Substitutions in a minibinder against a bacterial glycosyl hydrolase domain

The target is a bacterial glycosyl hydrolase family 2, sugar binding domain protein.

Target sequence: MPFVSQGNTMLCEGSSLLEGLLYKGYTTQNLSQFVQSMPLSADNNPYDGYSGEWRHNVDGTYQGMMATPVVQWAAKYGSKAVNISGQGTAGIKREITKGNSVVAWITYDYEAPEFKQMSWGRAVWNGHVVNVDGFKDGAYHVVDPVFGARWINAGTFENAFNVTGMAVAVR

Starting binder sequence: MTAEEVERFFDLSPEEQEEVLEEALRRGGAYAKFFYRRLLRRGAERGLTVEAVEAAWARVKARYEARQ

Predicted starting complex, target first:
């Protein structure tokens, strides 16, 4: 799985998706090129597109996007990406077994969730997004746009993922 | 940055605290965002006021932006 660093940006979703698209051969773009096609929310709702400033951190604000616009973004590149939210870690393992990676919404650094009520819903305020491309007995392999490629203890990963249950398979 | 490093932040001198905060800003992005939020949360959990952390962050950000 190729690594795409998000650097100074708040593009954990885009970087994780781009890793999967590069792996499948749907594009050769770098992140700076890829972001130019990113769906943007017109009403600061991350279920409609990227909400907030993506170029850099803005303290005290929500900066992110959810599964639906990630699927829409992938489709621009010919990917048959599928929203598998609600299918649990069984859904993640199924996709990996079929040769697909999964963009997964988790808590940052697998910490306990923090929540904040927003006009569009309850945010996981310490949310993060990674690409999950492998698993073995007791662990998941992630390619994290902040921390790089890592094997994560299964219980640790599952606790952070189960907070959201949100995932997109990159087919 | 470890949970231990976040814990020890509150035992550092003011000058050392600002050096740690400058490093977080240089890394930027999600790292900077969540490092700062960990400090606010951990300070509150220790029963400390968060105003000193907020003031230090604001000072360091102002210096960083002035150099850009």
């Amino acid at each position: 799985m190729p690594f795409v660093s998000q650097g100074n940006t708040m593009l954990c979703e885009g970087s994780s998706l781009l890793e999967g698209l590069l792996y499948k051969g749907y594009t050769t773009q770098n992140l700076s090129q890829f972001v130019q096609s990113m769906p943007l929310s017109a009403d600061n709702n991350p279920y409609d597109g990227y909400s907030g400033e993506w170029r850099h951190n803005v303290d005290g604000t929500y900066q992110g996007m959810m599964a639906t616009p990630v699927v829409q973004w992938a489709a621009k590149y010919g990917s048959k990406a599928v929203n598998i939210s609600g299918q649990g870690t069984a859904g993640i393992k199924r996709e990996i077994t079929k040769g697909n990676s999964v963009v997964a919404w988790i808590t940052y650094d697998y910490e306990a969730p923090e929540f904040k009520q927003m006009s569009w819903g309850r945010a996981v305020w310490n949310g993060h997004v990674v690409n999950v491309d492998g698993f073995k007995d007791g662990a998941y392999h992630v390619v994290d746009p902040v921390f790089g490629a890592r094997w994560i203890n299964a219980g640790t990963f599952e606790n952070a993922f189960n907070v959201t249950g949100m995932a997109v398979a990159v087919r | 940055m470890t949970a231990e490093e976040v814990e020890r932040f509150f035992d550092l001198s003011p000058e050392e605290q600002e050096e740690v905060l400058e490093e977080a800003l240089r890394r930027g992005g999600a790292y900077a965002k969540f490092f700062y939020r960990r400090l606010l949360r951990r300070g509150a959990e220790r029963g400390l006021t968060v105003e000193a952390v907020e003031a230090a962050w604001a000072r360091v950000k102002a210096r960083y932006e002035a150099r850009q």

All structures and binding changes described here come from a model's predictions for each mutant, and none is measured.

A first look at G29→H/K33→E suggests that it hurts predicted binding. Both positions lie in the binder's third helix. In the starting design, the backbone of G29 hydrogen-bonds to target N8, while K33 lies against target M10 and N57 and hydrogen-bonds to N57, Q63 and the backbone of V58 and T61. The model cannot place the mutant reliably, so its contacts are unknown. Glutamate cannot donate hydrogen bonds as lysine does, and histidine adds bulk, but either could be responsible. The starting design remains the current lead.

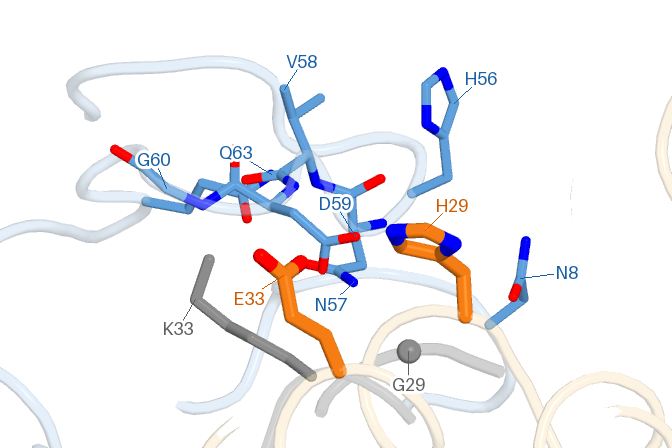
G29→H/K33→E laid onto the starting pose near target N8, N57, V58 and Q63, with old side chains gray, new ones orange and target residues blue. Dashes in these pictures mark polar contacts in a single prediction; the description keeps to bonds found in a majority of the models.

R38→H, applied to the current lead, yields a looser binder in the prediction. R38, also in the third helix, forms salt bridges with target D109 and E111. Histidine still touches E111 but loses the ionic pairing, and hydrogen bonds from binder K33 to the target V58 backbone and from binder W57 to target D59 also disappear. Being shorter and mostly uncharged, histidine is probably a poor partner for this acidic loop.

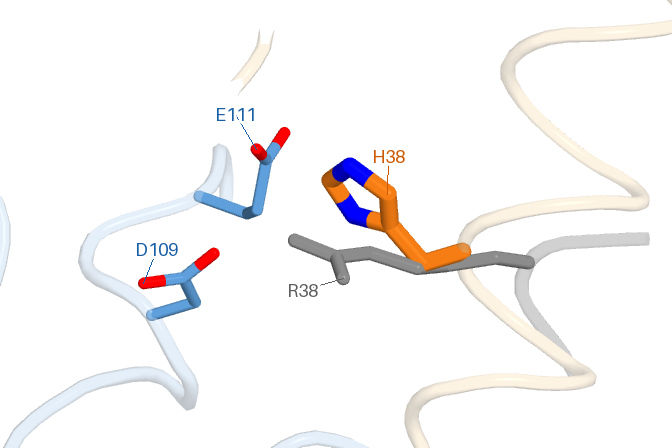
R38→H beside target D109 and E111.

All told, the G29→S/Y31→F mutant is predicted to bind more strongly. Serine offers a side chain that hydrogen-bonds to the backbone of target N8 and rests against N8 and H56. Where Y31 only grazes target Y108, phenylalanine meets V146 and F147, a nonpolar surface that plausibly suits a ring without a hydroxyl. The gain comes even though binder K33 gives up its hydrogen bonds to target N57, V58 and T61. The credit cannot be divided between the substitutions, and both are carried forward in the current lead.

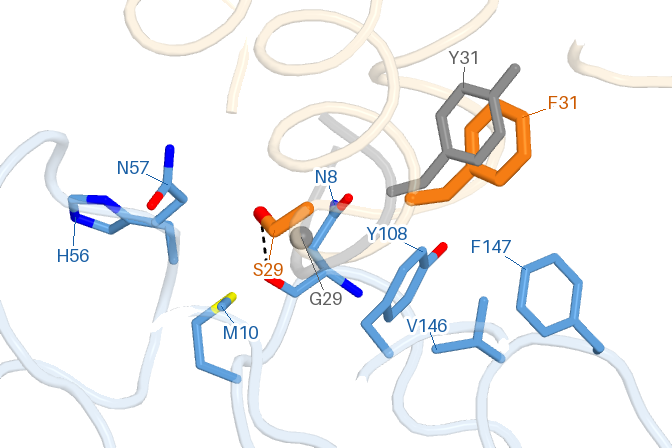
G29→S/Y31→F with target N8, H56, Y108, V146 and F147.

For the A30→F/F34→K mutant, we would expect binding to be weaker than the current lead's. A30 touches target M10, and phenylalanine extends this to Q6, C12, Y108, H128 and V146. F34 sits against target Y108 and N126, whereas lysine keeps Y108, leaves N126 and hydrogen-bonds to the G127 backbone. Binder S29 also rearranges its hydrogen bonds, and binder R37 loses its salt bridge to target E114. Touching more residues need not mean a better fit: the new ring may crowd the site, or the lost ring may be missed.

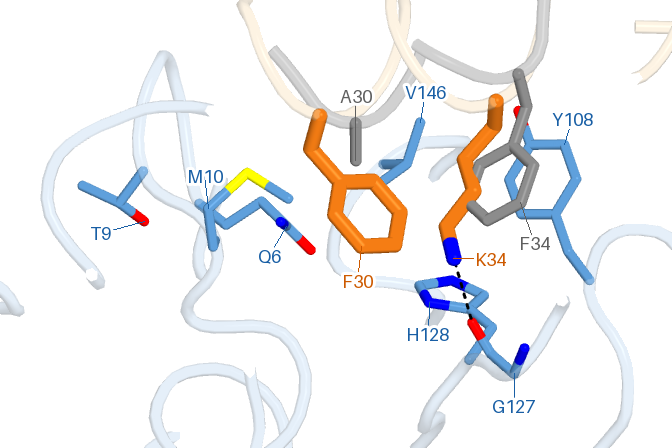
A30→F/F34→K among target Q6, M10, Y108, G127, H128 and V146.

Predicted affinity after A30→V stands above that of the current lead. Valine keeps alanine's contact with target M10 and adds Y108 and V146, so a small branched side chain appears to fill this hydrophobic hollow well. Binder S29 gains a backbone-to-backbone hydrogen bond with target G7. In the fourth helix, binder K61 settles against target N57 and Y64 hydrogen-bonds to target N8, although binder R37 loses its salt bridge to target E114. The current lead now carries S29, V30 and F31.

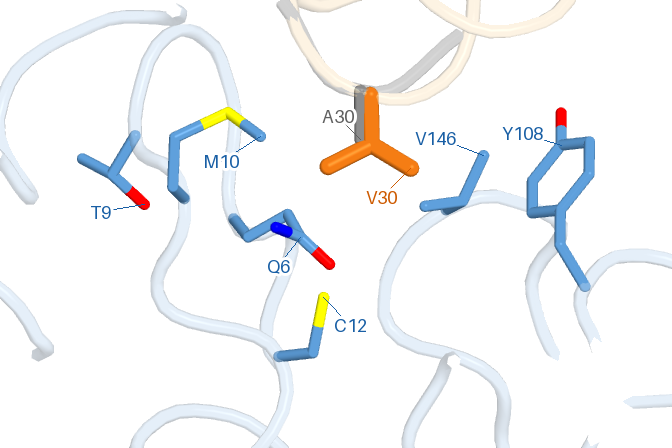
A30→V among target M10, Y108 and V146.

If we introduce R37→L/R41→K, the model shows looser binding. In the current lead, R37 lies along target W125 and hydrogen-bonds to its backbone, and R41 forms salt bridges with target E111 and E114. Leucine, shorter and unable to hydrogen-bond through its side chain, makes no lasting contact, while lysine only brushes E114. Binder K61 also slips from target N57. This mutant alone cannot tell us which arginine matters more.

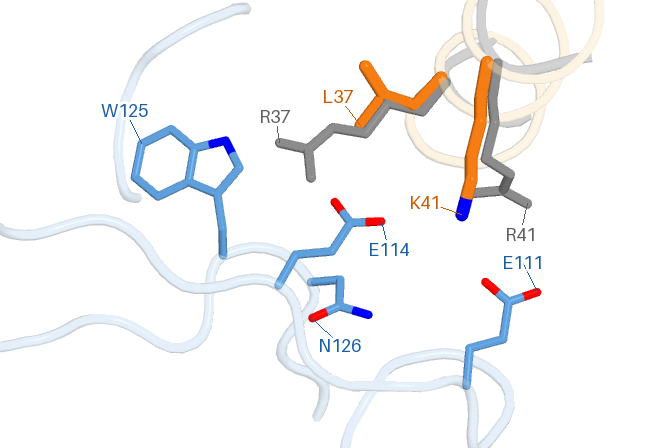
R37→L/R41→K near target E111, E114 and W125.

On a quick assessment, S29→N/F34→Y seems to hurt predicted binding. Asparagine keeps serine's hydrogen bond to the target N8 backbone and reaches N57, but the backbone bond to G7 is gone. Tyrosine keeps phenylalanine's contacts with target Y108 and N126, and adds a hydrogen bond to the G127 backbone. That addition does not rescue the pair, perhaps because the binder sits less well against target G7.

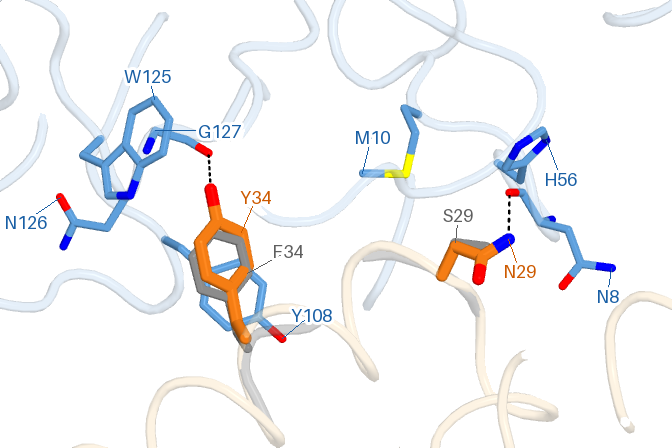
S29→N/F34→Y with target N8, Y108, N126 and G127.

Applied to the current lead, S29→G/Y64→D yields a much looser binder in the model. Glycine trades serine's contacts with target G7 and N8 for a backbone bond to N8. Y64 both leans on and hydrogen-bonds to target N8, whereas aspartate makes no persistent contact. Binder F31 leaves target F147 and binder K61 leaves target N57, and the return of binder K33's original hydrogen bonds does not compensate. Both substitutions weaken the hold on target N8, which may explain the size of the loss.

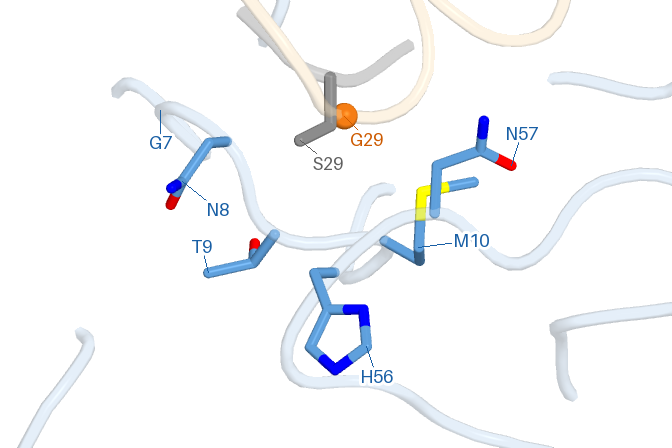
The S29→G substitution beside target G7, N8 and N57.

Overall, the S29→F/F34→Y mutant is predicted to bind about as well as the current lead. F29 loses serine's hydrogen bond to the target N8 backbone, but keeps the backbone bond to G7 and spreads over N8, T9 and H56. Y34 again adds a bond to target G127. Binder V30 and F31 broaden their contacts, while binder Y64 loses its hydrogen bond to target N8. Since this mutant differs from S29→N/F34→Y only at position 29, phenylalanine appears to suit that site better than asparagine, possibly by preserving the G7 bond. The current lead is unchanged.

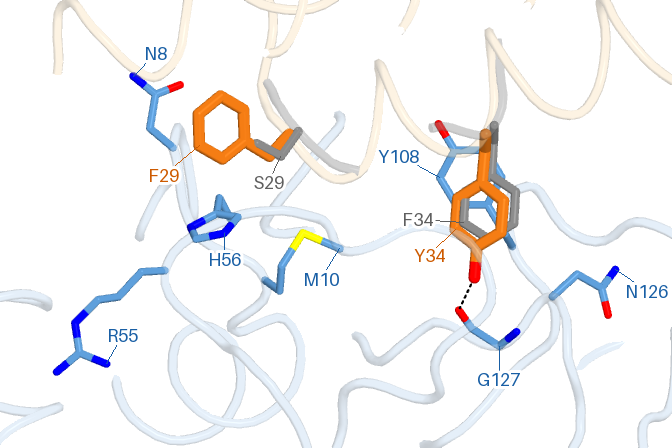
S29→F/F34→Y with target N8, H56, Y108, N126 and G127.

For the R41→Y mutant, we would expect binding to be far weaker than the current lead's. Arginine's salt bridges to target E111 and E114 vanish, and tyrosine finds no stable partner. Binder R37 picks up target E114, but binder R38 loses target D109, and binder S29 and K61 lose hydrogen bonds to the target backbone at G7 and N57. A bulky, neutral ring beside this acidic patch seems to unsettle the wider interface.

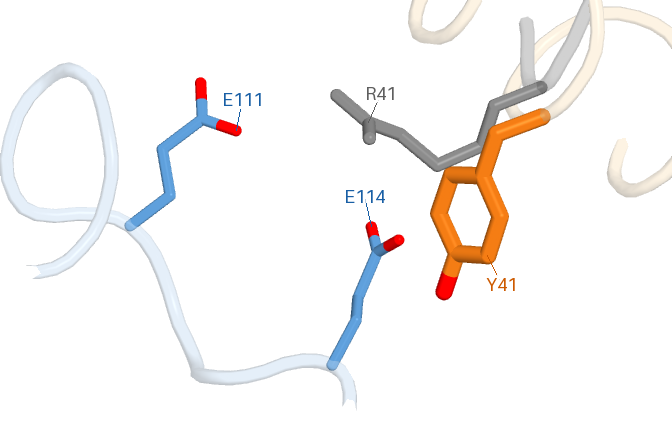
R41→Y beside target E111 and E114.

Computed affinity after S29→D stands below that of the current lead. Aspartate touches target N8, H56 and N57 and hydrogen-bonds to the N57 backbone, but serine's bonds to the G7 and N8 backbone are lost. Binder K61 also lets go of target N57. As with asparagine, the side chain turns toward N57 and the G7 bond disappears, which suggests a less favorable seating against the target.

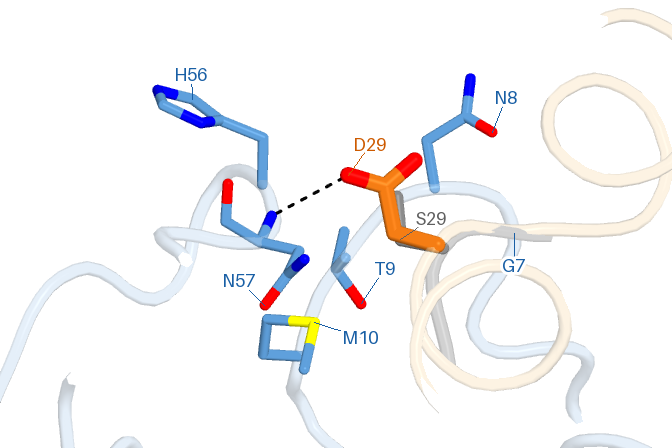
S29→D among target G7, N8, H56 and N57.

If we introduce M1→F/F34→H, the prediction is looser binding. Position 1, in the binder's terminal loop, stays clear of the target with either residue. Histidine touches target Y108 and N126 just as F34 does, but binder R37 moves from target W125 to E111 and E114, and binder S29 loses its bond to target G7. The smaller, more polar ring at 34 is the likelier cause, though it is not tested alone.

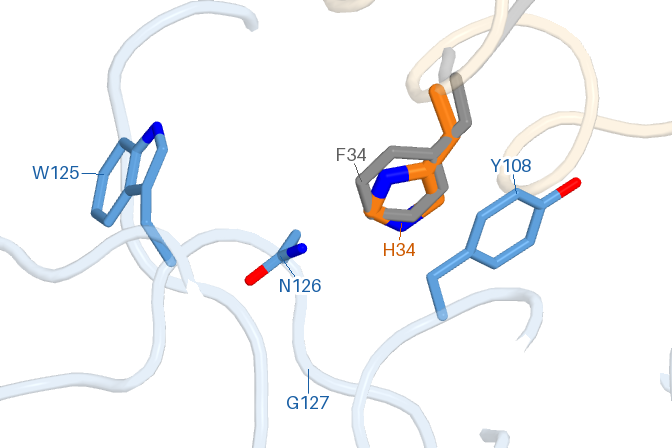
The F34→H substitution near target Y108, W125 and N126.

At a glance, R41→K seems neutral for predicted binding. Lysine gives up arginine's salt bridges to target E111 and E114 and makes only a glancing contact with E114. Those bridges therefore appear dispensable, and the contrast with tyrosine suggests that a flexible, positive side chain near the acidic patch is enough. The result also points to R37→L as the probable source of the loss in R37→L/R41→K. The current lead keeps R41.

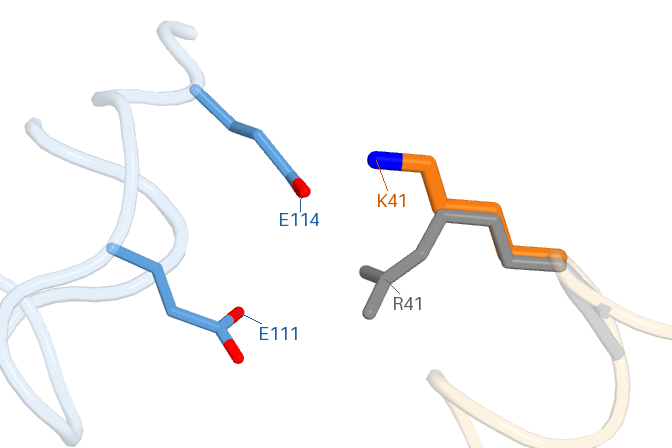
R41→K beside target E111 and E114.

K61→E, made in the current lead, yields a far looser binder by prediction. From the fourth helix, K61 rests against target N57 and hydrogen-bonds to its backbone. Glutamate loses these contacts and places a negative charge close to target D59. Repulsion, added to the loss of a hydrogen-bond donor, is the likely explanation.

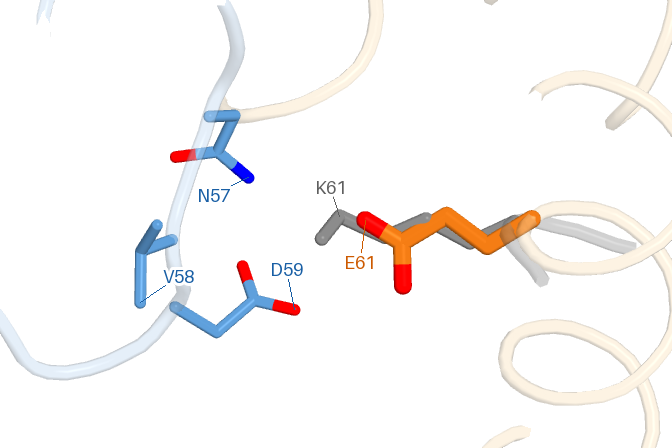
K61→E near target N57 and D59.

Taken as a whole, the K33→E/Y64→F mutant is predicted to bind much more weakly. In the current lead, K33 touches target N57 and Y64 holds target N8. The mutant has no dependable modelled pose, so no new contacts can be described. Phenylalanine lacks tyrosine's hydrogen-bonding hydroxyl, and glutamate brings negative charge toward the loop carrying target D59. Both mutants containing K33→E lack a reliable pose, which casts suspicion on it without isolating it.

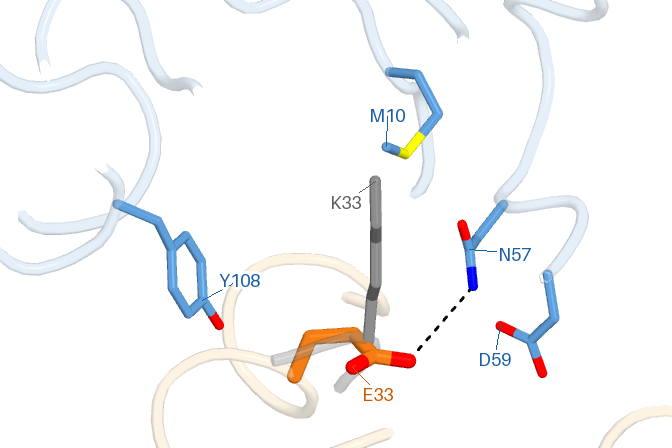
The K33→E substitution near target M10, N57 and D59.

For the M1→I/V30→F mutant, expected binding is weaker than the current lead's. Neither residue at position 1 engages the target. F30 retains valine's contacts with target M10, Y108 and V146 and adds Q6, C12 and H128. However, binder S29 exchanges its bonds to the target G7 and N8 backbone for others at N8 and N57, and binder Y64 loses its hydrogen bond to target N8. Together with A30→F/F34→K, this suggests that phenylalanine overfills the hollow and displaces its neighbors.

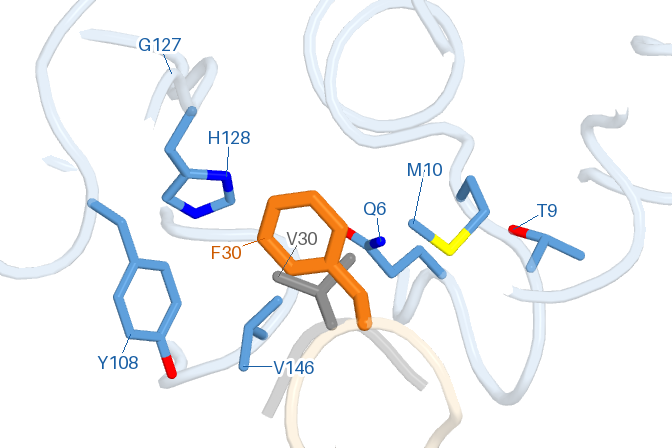
The V30→F substitution among target Q6, M10, Y108, H128 and V146.

Modelled affinity after F31→M/E65→Q falls far below that of the current lead. Methionine still meets target F147, as the ring does, while glutamine in the fourth helix keeps only a trace of E65's contact with target H56. Elsewhere, binder S29 loses its bond to target G7, binder K61 its side-chain contact with target N57, and binder Q68 its hydrogen bond to target N8. The modest local changes do not explain so large a drop, and neither substitution can be singled out.

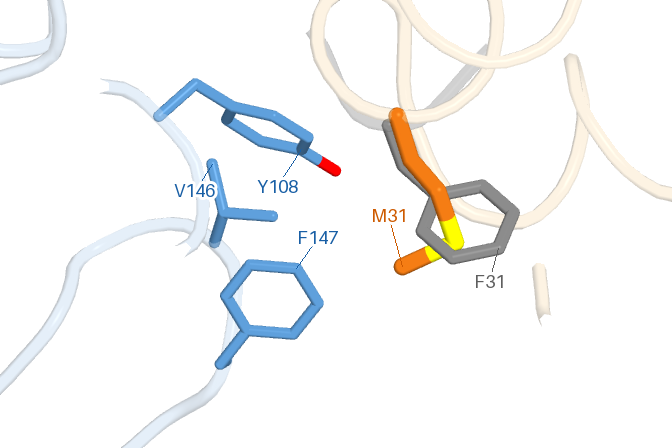
The F31→M substitution near target Y108, V146 and F147.

If we introduce F34→M, we see looser binding in the model. Methionine touches the same target residues as phenylalanine, Y108 and N126, so the contacts alone do not account for the loss. A rigid, flat ring may simply fit this surface better than a flexible chain.

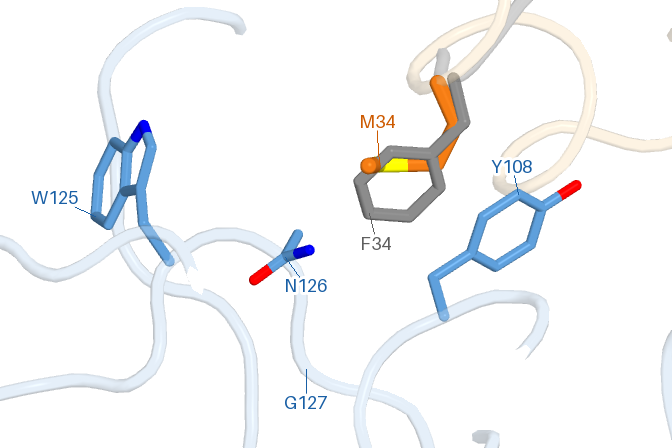
F34→M beside target Y108 and N126.

The best design overall is G29→S/A30→V/Y31→F. It has a confidently modelled interface and is predicted to bind far better than the starting design.

Final binder sequence: MTAEEVERFFDLSPEEQEEVLEEALRRGSVFAKFFYRRLLRRGAERGLTVEAVEAAWARVKARYEARQ

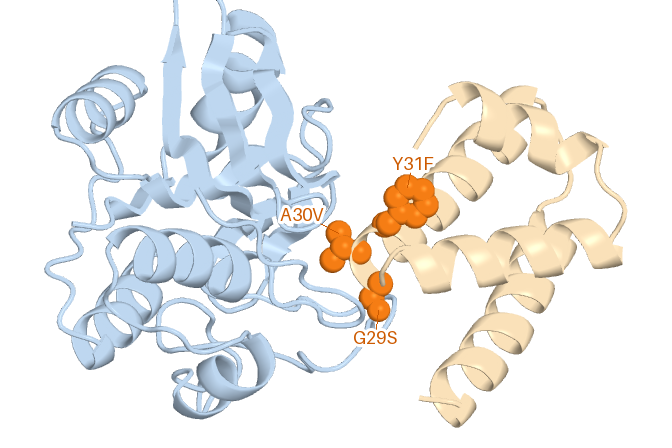
The whole final complex, with the target pale blue, the binder pale orange and the side chains that differ from the start as orange spheres.

The predictions favor a binder with a closely fitted hydrophobic center on its third helix. Position 30 does best with valine, between alanine and phenylalanine in size, against target M10, Y108 and V146. The favored arrangement has phenylalanine at 31 against target F147, and a large aromatic ring at 34 against target Y108 and N126. Serine at 29 suits the target backbone at G7 and N8, and phenylalanine is tolerated there when paired with Y34.

Around this center, the predictions favor positive side chains: arginine at 37 along target W125, arginine at 38 for target D109 and E111, arginine or lysine at 41 near target E114, and lysine at 61 and probably 33 beside target N57. Y64 against target N8 and E65 against target H56 seem worth keeping, though each is changed only alongside another residue. The substitutions to avoid are acidic residues at 29, 61 and probably 33, histidine at 38, tyrosine at 41, methionine at 34 and, on less direct evidence, a bulky ring at 30 or leucine at 37.